# A nanobody against the response regulator MprA

Let us begin with the surface that our nanobody covers on MprA, a response regulator from Burkholderiaceae. It is a stretch of strand and loop flanked by helices, where hydrophobic side chains lie among charged ones and exposed backbone offers hydrogen bonds.

Here is the target: MHQPLRILVVDDHELGAQAVALAMTFAGYEAQFAFSGEDALRRLASWTPDIAILDVNMPPPNGFQLAATLRGRRDTEGIYLIAHTSMEESEVQNQGVQAGFDAFCRKGAGADPLMAIISDVQAPN

And here is the starting nanobody: QLQLVESGGGLVQAGGSMRLSCAASRNIIFIRVGWHRQAPGKQRELVAKILVRRTNYADSVKGRFTISRDNTKNTVYLQMNSLKVEDTAVYYCAATDWEGGTTYWGQGTQVTVSS

The predicted pose of the binder on its target:
């Protein structure tokens, strides 16, 4: 049996997190959401995503700190990390790479750009 | 706007090596860049893709091809080793920006592998 990819959406903008998670669910993924870095870490104790979509501009632990935390743990270091942010490219460039993100997606164009990145995770065969 | 220019293609004997370059007109650190190829009469296929921290390869090229980048030169490379006649194709560089997901394509460079 083929299992759907598990996606965690982390964004302190609650309606936004829920909307993205709903779009992922309609696309056939198993999606959950969290409204803070602390809530995300709590969920990870019992449910490990394949992909995490992180808003970086959140109250601490922010998305950069959360990404770095996940990379520092053996059980989560392999999660595919997507930064989903309204910040300008210059604001996130070096910090996002240092935090360990695999991809970046700017907010504001709906779910389609995220879907394209997620397709790259699945796609190489 | 993002412009991509491929170079480095040409004629090579089977078993040989070749490196393709894709020069971008702007910073590519956040941009997903891939190499695609199209053989005569076939559909264009993904060969290799590089993201910030990850690379992906088509099964047909794993172990033979390596994608890499030099962010100081805004350039992505495809090192192709142990070339086979079936690798003959036009190779295209494609990049997808992180803002609106627009994909930009280069003009292509011909790779011909002779037996």
């Amino acid at each position: 049996m083929h299992q759907p990819l598990r996606i965690l959406v982390v964004d302190d903008h609650e309606l936004g997190a829920q909307a993205v998670a709903l779009a992922m669910t309609f696309a056939g993924y198993e999606a959950q959401f969290a409204f803070s870095g602390e809530d995300a870490l709590r969920r990870l104790a019992s449910w490990t995503p394949d992909i995490a979509i992180l808003d970086v501009n959140m109250p601490p632990p922010n998305g950069f700190q959360l990404a770095a935390t996940l990379r520092g743990r053996r059980d989560t270091e392999g999660i595919y990390l997507i930064a989903h942010t309204s910040m300008e490219e210059s604001e996130v460039q070096n910090q996002g790479v240092q935090a360990g993100f695999d991809a970046f997606c700017r907010k504001g164009a709906g779910a389609d750009p995220l879907m394209a990145i997620i397709s790259d995770v699945q796609a190489p065969n | 706007q993002l412009q991509l220019v491929e170079s480095g293609g040409g004629l090579v004997q089977a078993g040989g090596s070749m490196r393709l370059s894709c020069a971008a007109s702007r910073n590519i650190i956040f941009i997903r860049v891939g190499w695609h190829r199209q053989a005569p009469g076939k559909q264009r296929e993904l060969v290799a893709k590089i993201l910030v921290r990850r690379t992906n390869y088509a099964d047909s090229v794993k172990g033979r091809f390596t994608i890499s980048r030099d962010n100081t030169k805004n350039t992505v490379y495809l090192q192709m080793n142990s070339l086979k006649v079936e690798d003959t194709a036009v190779y295209y560089c494609a990049a997808t920006d992180w803002e609106g997901g627009t994909t930009y394509w280069g003009q292509g460079t011909q790779v011909t592998v002779s037996s």

Every structure and outcome here is a prediction, with no measurement behind it. Numbering runs sequentially along each chain, not by an antibody scheme, and CDR1, CDR2 and CDR3 are the nanobody's binding loops. Each round changes the best design so far, which we call the reference.

Round 1. We start in the binder's CDR1, with serine in place of Arg32, which forms a salt bridge with the target's Asp120. The variant is predicted to bind worse. It has no reliable pose to inspect, but a short, neutral serine cannot supply that charge pair, which is the likely cost.

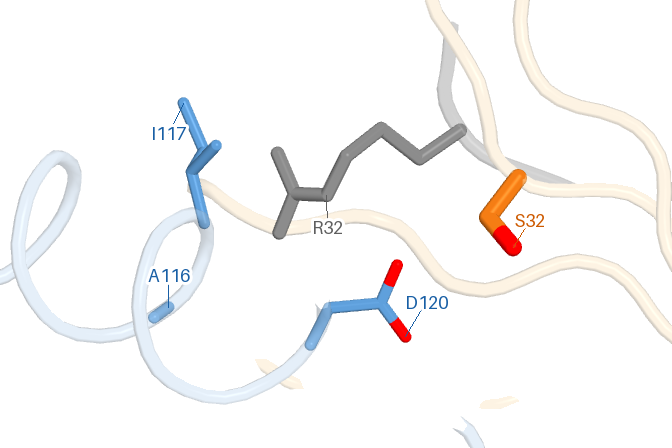
Serine (orange, new) in place of Arg32 (gray, old), with the target's Ala116, Ile117 and Asp120 in blue. Dashes in these pictures mark polar contacts in a single prediction; only those that persist from model to model count as bonds in the text.

Round 2. Next comes glutamine in place of Ile29, a CDR1 residue resting against the target's Gln93 and Val97. Predicted binding is weaker, so the starting design remains the reference. The variant's placement is uncertain; a polar amide may simply be a poorer neighbor for valine.

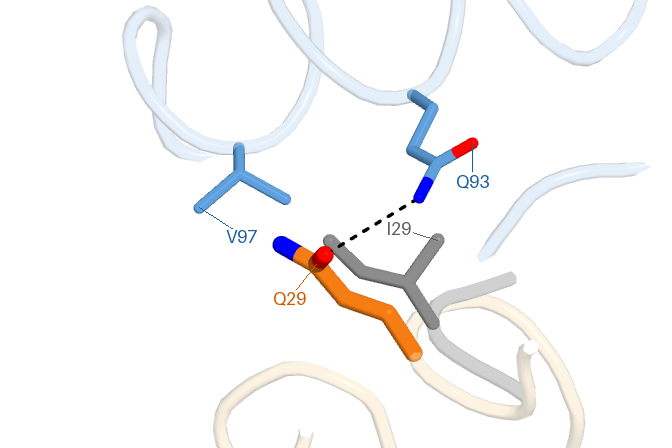
Glutamine in place of Ile29, with the target's Gln93 and Val97.

Round 3. Now two changes come together: lysine in place of Arg32, and asparagine in place of Glu99 in CDR3. The old residues form salt bridges with the target's Asp120 and Arg106, respectively. The pair is predicted to bind better and becomes the reference. Lys32 keeps its bridge, Asn99 only grazes the target's Arg106, Ala109 and Pro113, and CDR1 gains contacts with Glu89 and Phe104. This round alone cannot tell us which change helps.

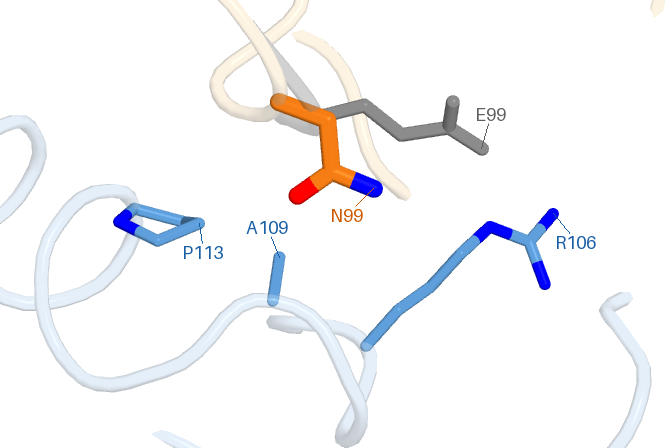
Asparagine in place of Glu99 near the target's Arg106, Ala109 and Pro113, with the old binder laid onto the new pose.

Round 4. Next door in CDR3, we have lysine in place of Trp98, whose rings lie on a target helix at Pro113, Ala116, Ile117 and Asp120. The calculation strongly disfavors this change and yields no dependable pose. Lysine could in principle pair with Asp120, but it probably makes a poor cover for this mostly hydrophobic patch.

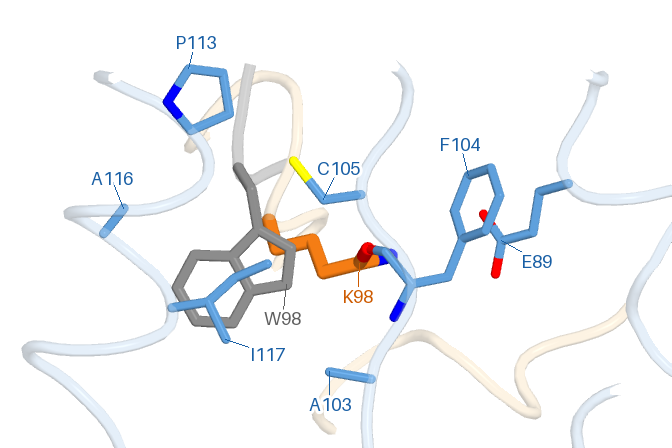
Lysine in place of Trp98, with target residues including Phe104, Pro113, Ala116 and Ile117.

Round 5. Against that same helix, consider phenylalanine in place of Trp98. This variant is predicted to bind far more tightly, and we carry it forward. Phe98 keeps the contacts with Ala116, Ile117 and Asp120 but leaves Pro113. Meanwhile, the binder's Asn99 gains a hydrogen bond to the backbone of the target's Phe104 and touches Cys105. The smaller ring may let the loop settle against the strand while still covering the helix.

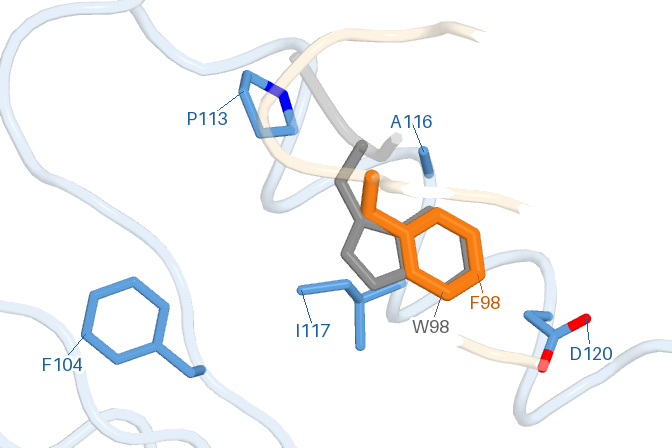
Phenylalanine in place of Trp98, with the target's Phe104, Pro113, Ala116, Ile117 and Asp120.

Round 6. We move to CDR2, with tryptophan in place of Lys49. The lysine holds the target's Asp120 through a salt bridge and a hydrogen bond to its backbone. Predicted binding is weaker. The tryptophan leans on the target's Pro124 instead, which apparently does not repay the lost polar interactions.

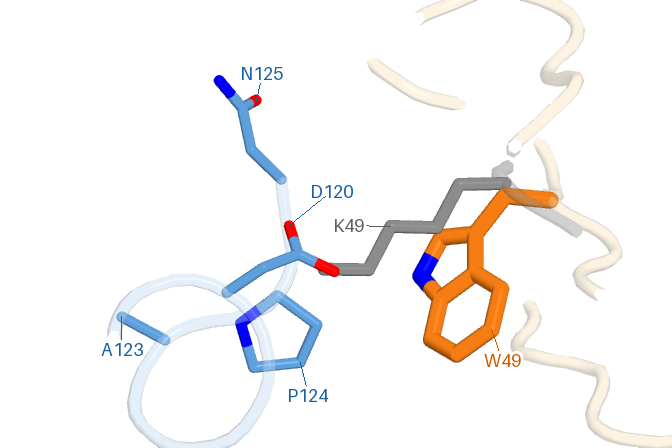
Tryptophan in place of Lys49, with the target's Asp120, Ala123, Pro124 and Asn125.

Round 7. Back in CDR3, take isoleucine in place of Phe98, which covers the target's Ala116, Ile117 and Asp120. The variant is predicted to bind much worse, and it cannot be placed with confidence. Being hydrophobic seems insufficient here: a short, branched chain may lack the reach and flat face of the ring.

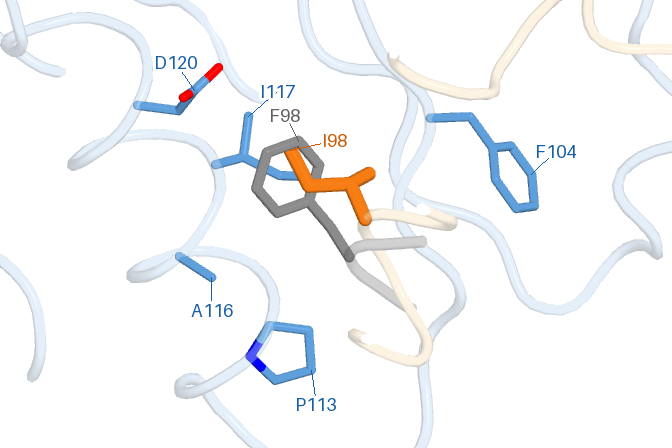
Isoleucine in place of Phe98, with target residues including Ala116, Ile117 and Asp120.

Round 8. This round combines glutamate in place of Lys32 with leucine in place of Arg53 in CDR2. Lys32 pairs with the target's Asp120, while Arg53 touches the target's Gly100 and sits near its like-charged Arg71. Predicted binding is far weaker, with no trustworthy pose. Repulsion between Glu32 and Asp120 is a plausible cause, though we cannot separate it from the leucine's effect.

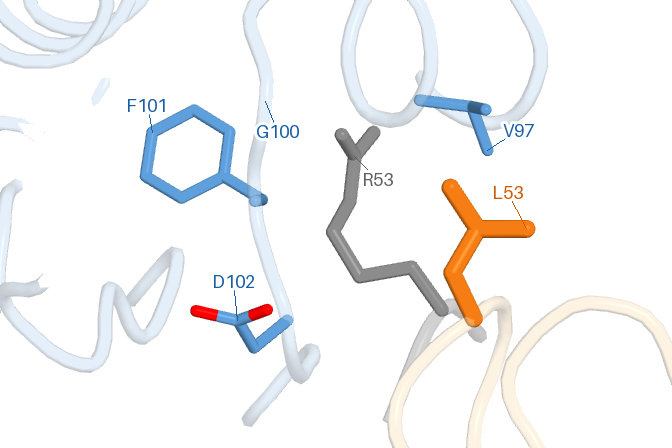
Leucine in place of Arg53, laid onto the earlier design's pose, with the target's Val97, Gly100, Phe101 and Asp102.

Round 9. Here we have tyrosine in place of Arg54 in CDR2, and serine in place of Asn99. Arg54, although near the target's Arg71, forms a salt bridge with Asp102, lies against Tyr80 and hydrogen-bonds to the backbone of Gly78 and Ile79. Asn99 bonds to the target's backbone at Phe104 and Arg106. The pair is strongly disfavored by the calculation. Tyrosine keeps only the Tyr80 contact, and serine only the bond to Arg106, so losses at either site could be responsible.

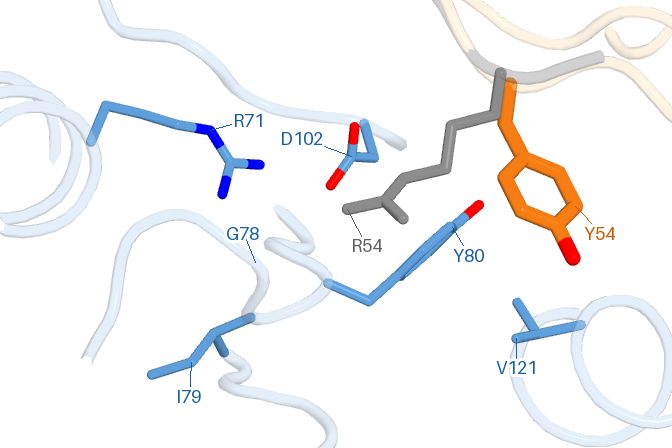
Tyrosine in place of Arg54, with target residues including Arg71, Gly78, Ile79, Tyr80 and Asp102.

Round 10. Returning to CDR1, we see isoleucine in place of Phe30, whose ring spans the target's Glu89, Gln93, Val97, Ala103 and Phe104. The variant is predicted to bind more weakly. Isoleucine misses Val97 and Ala103, and the binder's Asn27 loses its hydrogen bond to Gln93. A new salt bridge from the binder's Arg26 to Glu89 seems not to compensate.

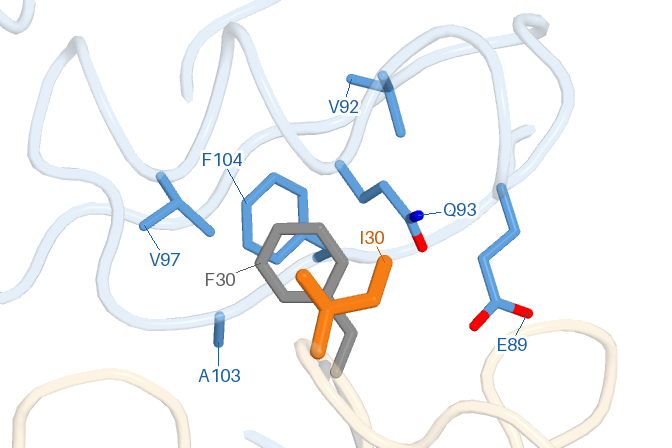
Isoleucine in place of Phe30, with target residues including Glu89, Gln93, Val97, Ala103 and Phe104.

Round 11. Now take leucine in place of Arg53, with threonine in place of Asn99. The arginine touches the target's Gly100, and the asparagine lies along its strand from Phe104 to Arg106. Together they are predicted to bind far worse. Leu53 finds no lasting contact, and Thr99 keeps the backbone bond to Arg106 but loses the one to Phe104. Either loss may outweigh any relief from removing a positive charge near the target's Arg71.

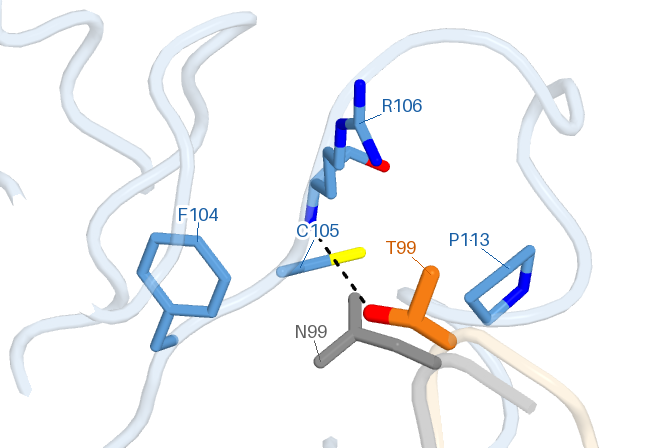
Threonine in place of Asn99, with the target's Phe104, Cys105, Arg106 and Pro113.

Round 12. This variant has asparagine in place of Phe30 and phenylalanine in place of Arg54. The old ring sits by the target's Val97 and Phe104, and the arginine engages Asp102 and the backbone of Gly78 and Ile79. Predicted binding is much weaker. Without a credible pose we can only reason from chemistry: one change removes hydrophobic bulk, and the other removes charge and hydrogen-bond donors.

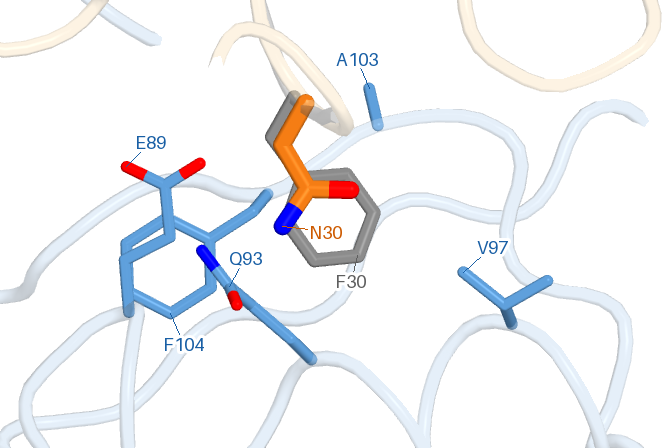
Asparagine in place of Phe30, laid onto the earlier design's pose, with target residues including Gln93, Val97 and Phe104.

Round 13. Next is asparagine in place of Phe98, the ring over the target's Ala116, Ile117 and Asp120. The variant is predicted to bind far more weakly. Of those partners, asparagine reaches only Ile117, and it is probably too small and polar for the patch. The calculation thus prefers phenylalanine here to tryptophan, lysine, isoleucine and asparagine.

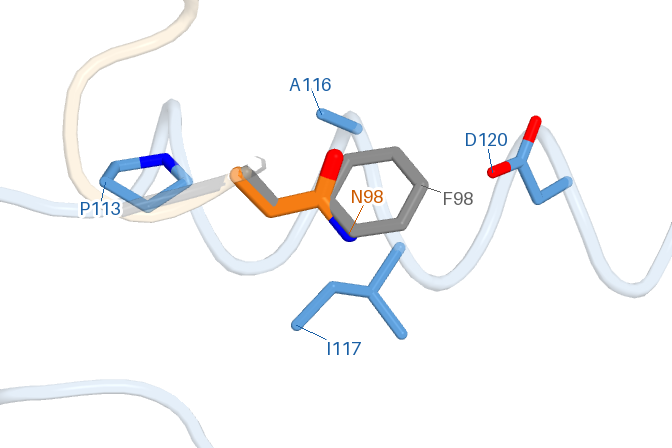
Asparagine in place of Phe98, with the target's Pro113, Ala116, Ile117 and Asp120.

Round 14. Consider valine in place of Phe30, which reaches across from the target's Gln93 helix to its Phe104 strand. The calculation disfavors this change by a wide margin. Like isoleucine, valine misses the target's Val97 and Ala103, and the binder's Phe98 now loses both Ala116 and Ile117. A smaller side chain here may unsettle the seating of CDR3 as well as CDR1.

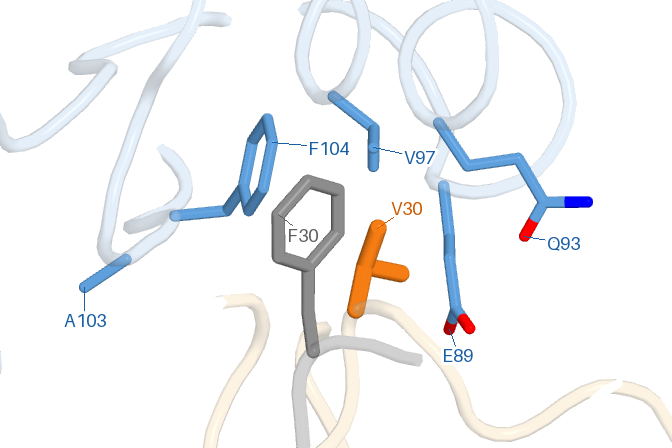
Valine in place of Phe30, with the target's Glu89, Gln93, Val97, Ala103 and Phe104.

Round 15. Still working from the reference of round 5, we have arginine in place of Lys32, a salt-bridge partner of the target's Asp120. Predicted binding is stronger, and this becomes the reference. Arginine makes the same contacts, and the binder's Lys49 now also rests against Asp120. So small a difference hardly explains the gain, though arginine's broad charged group may meet the carboxylate better. Since this reverses one change from round 3, it suggests that Asn99 supplies the benefit there.

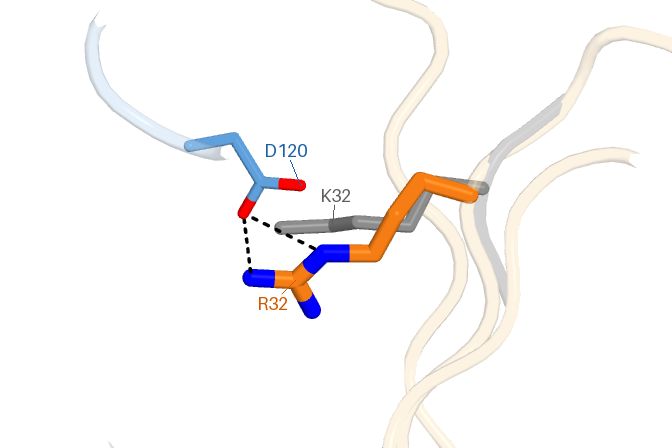
Arginine in place of Lys32, with the target's Asp120.

Round 16. Both changes here fall in CDR1: leucine in place of Ile29, which touches the target's Gln93, and serine in place of Arg32, which pairs with its Asp120. The variant is predicted to bind much worse. Leucine keeps Gln93 and adds Val97, while serine only brushes Asp120. The missing salt bridge is the likelier cause, in line with round 1, although leucine is never tested alone.

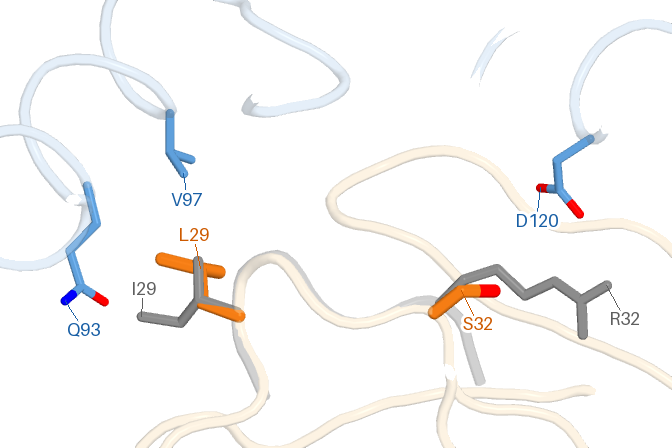
Leucine in place of Ile29 and serine in place of Arg32, with the target's Gln93, Val97 and Asp120.

The best design overall is the reference from round 15: QLQLVESGGGLVQAGGSMRLSCAASRNIIFIRVGWHRQAPGKQRELVAKILVRRTNYADSVKGRFTISRDNTKNTVYLQMNSLKVEDTAVYYCAATDFNGGTTYWGQGTQVTVSS

It differs from the start by phenylalanine in place of Trp98 and asparagine in place of Glu99. It is predicted to bind far better than the start, and its interface is modelled with confidence.

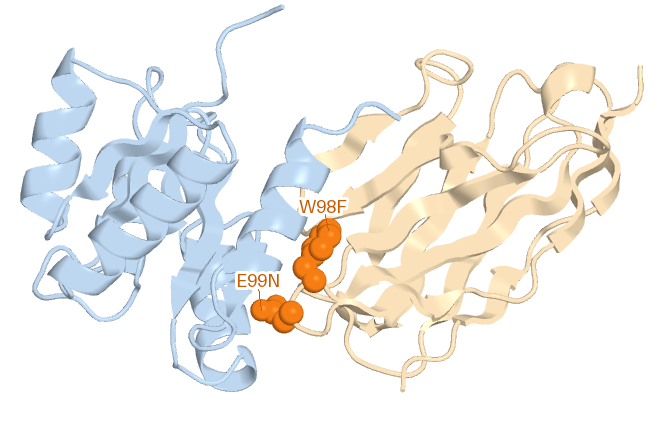
The whole final complex, with MprA in pale blue, the nanobody in pale orange, and its changed side chains, Phe98 and Asn99, as orange spheres.

So what does this target want from a binder? The predictions favor phenylalanine at binder positions 30 and 98, one spanning the target's Val97, Ala103 and Phe104, the other covering its helix at Ala116 and Ile117. They favor positive charges facing the target's Asp120, with arginine ahead of lysine at position 32, and lysine at 49. They also favor designs with Asn99 bonding to the target's strand backbone, and with Arg53 and Arg54 beside its Asp102, although that evidence comes only from paired changes.

What the predictions advise against is a smaller, branched side chain at 30 or 98, a polar or charged one at 98, glutamine at 29, and the loss of either positive charge at Asp120. Extra bulk is no guarantee either: at position 98, they favor the single ring of phenylalanine well above the larger tryptophan.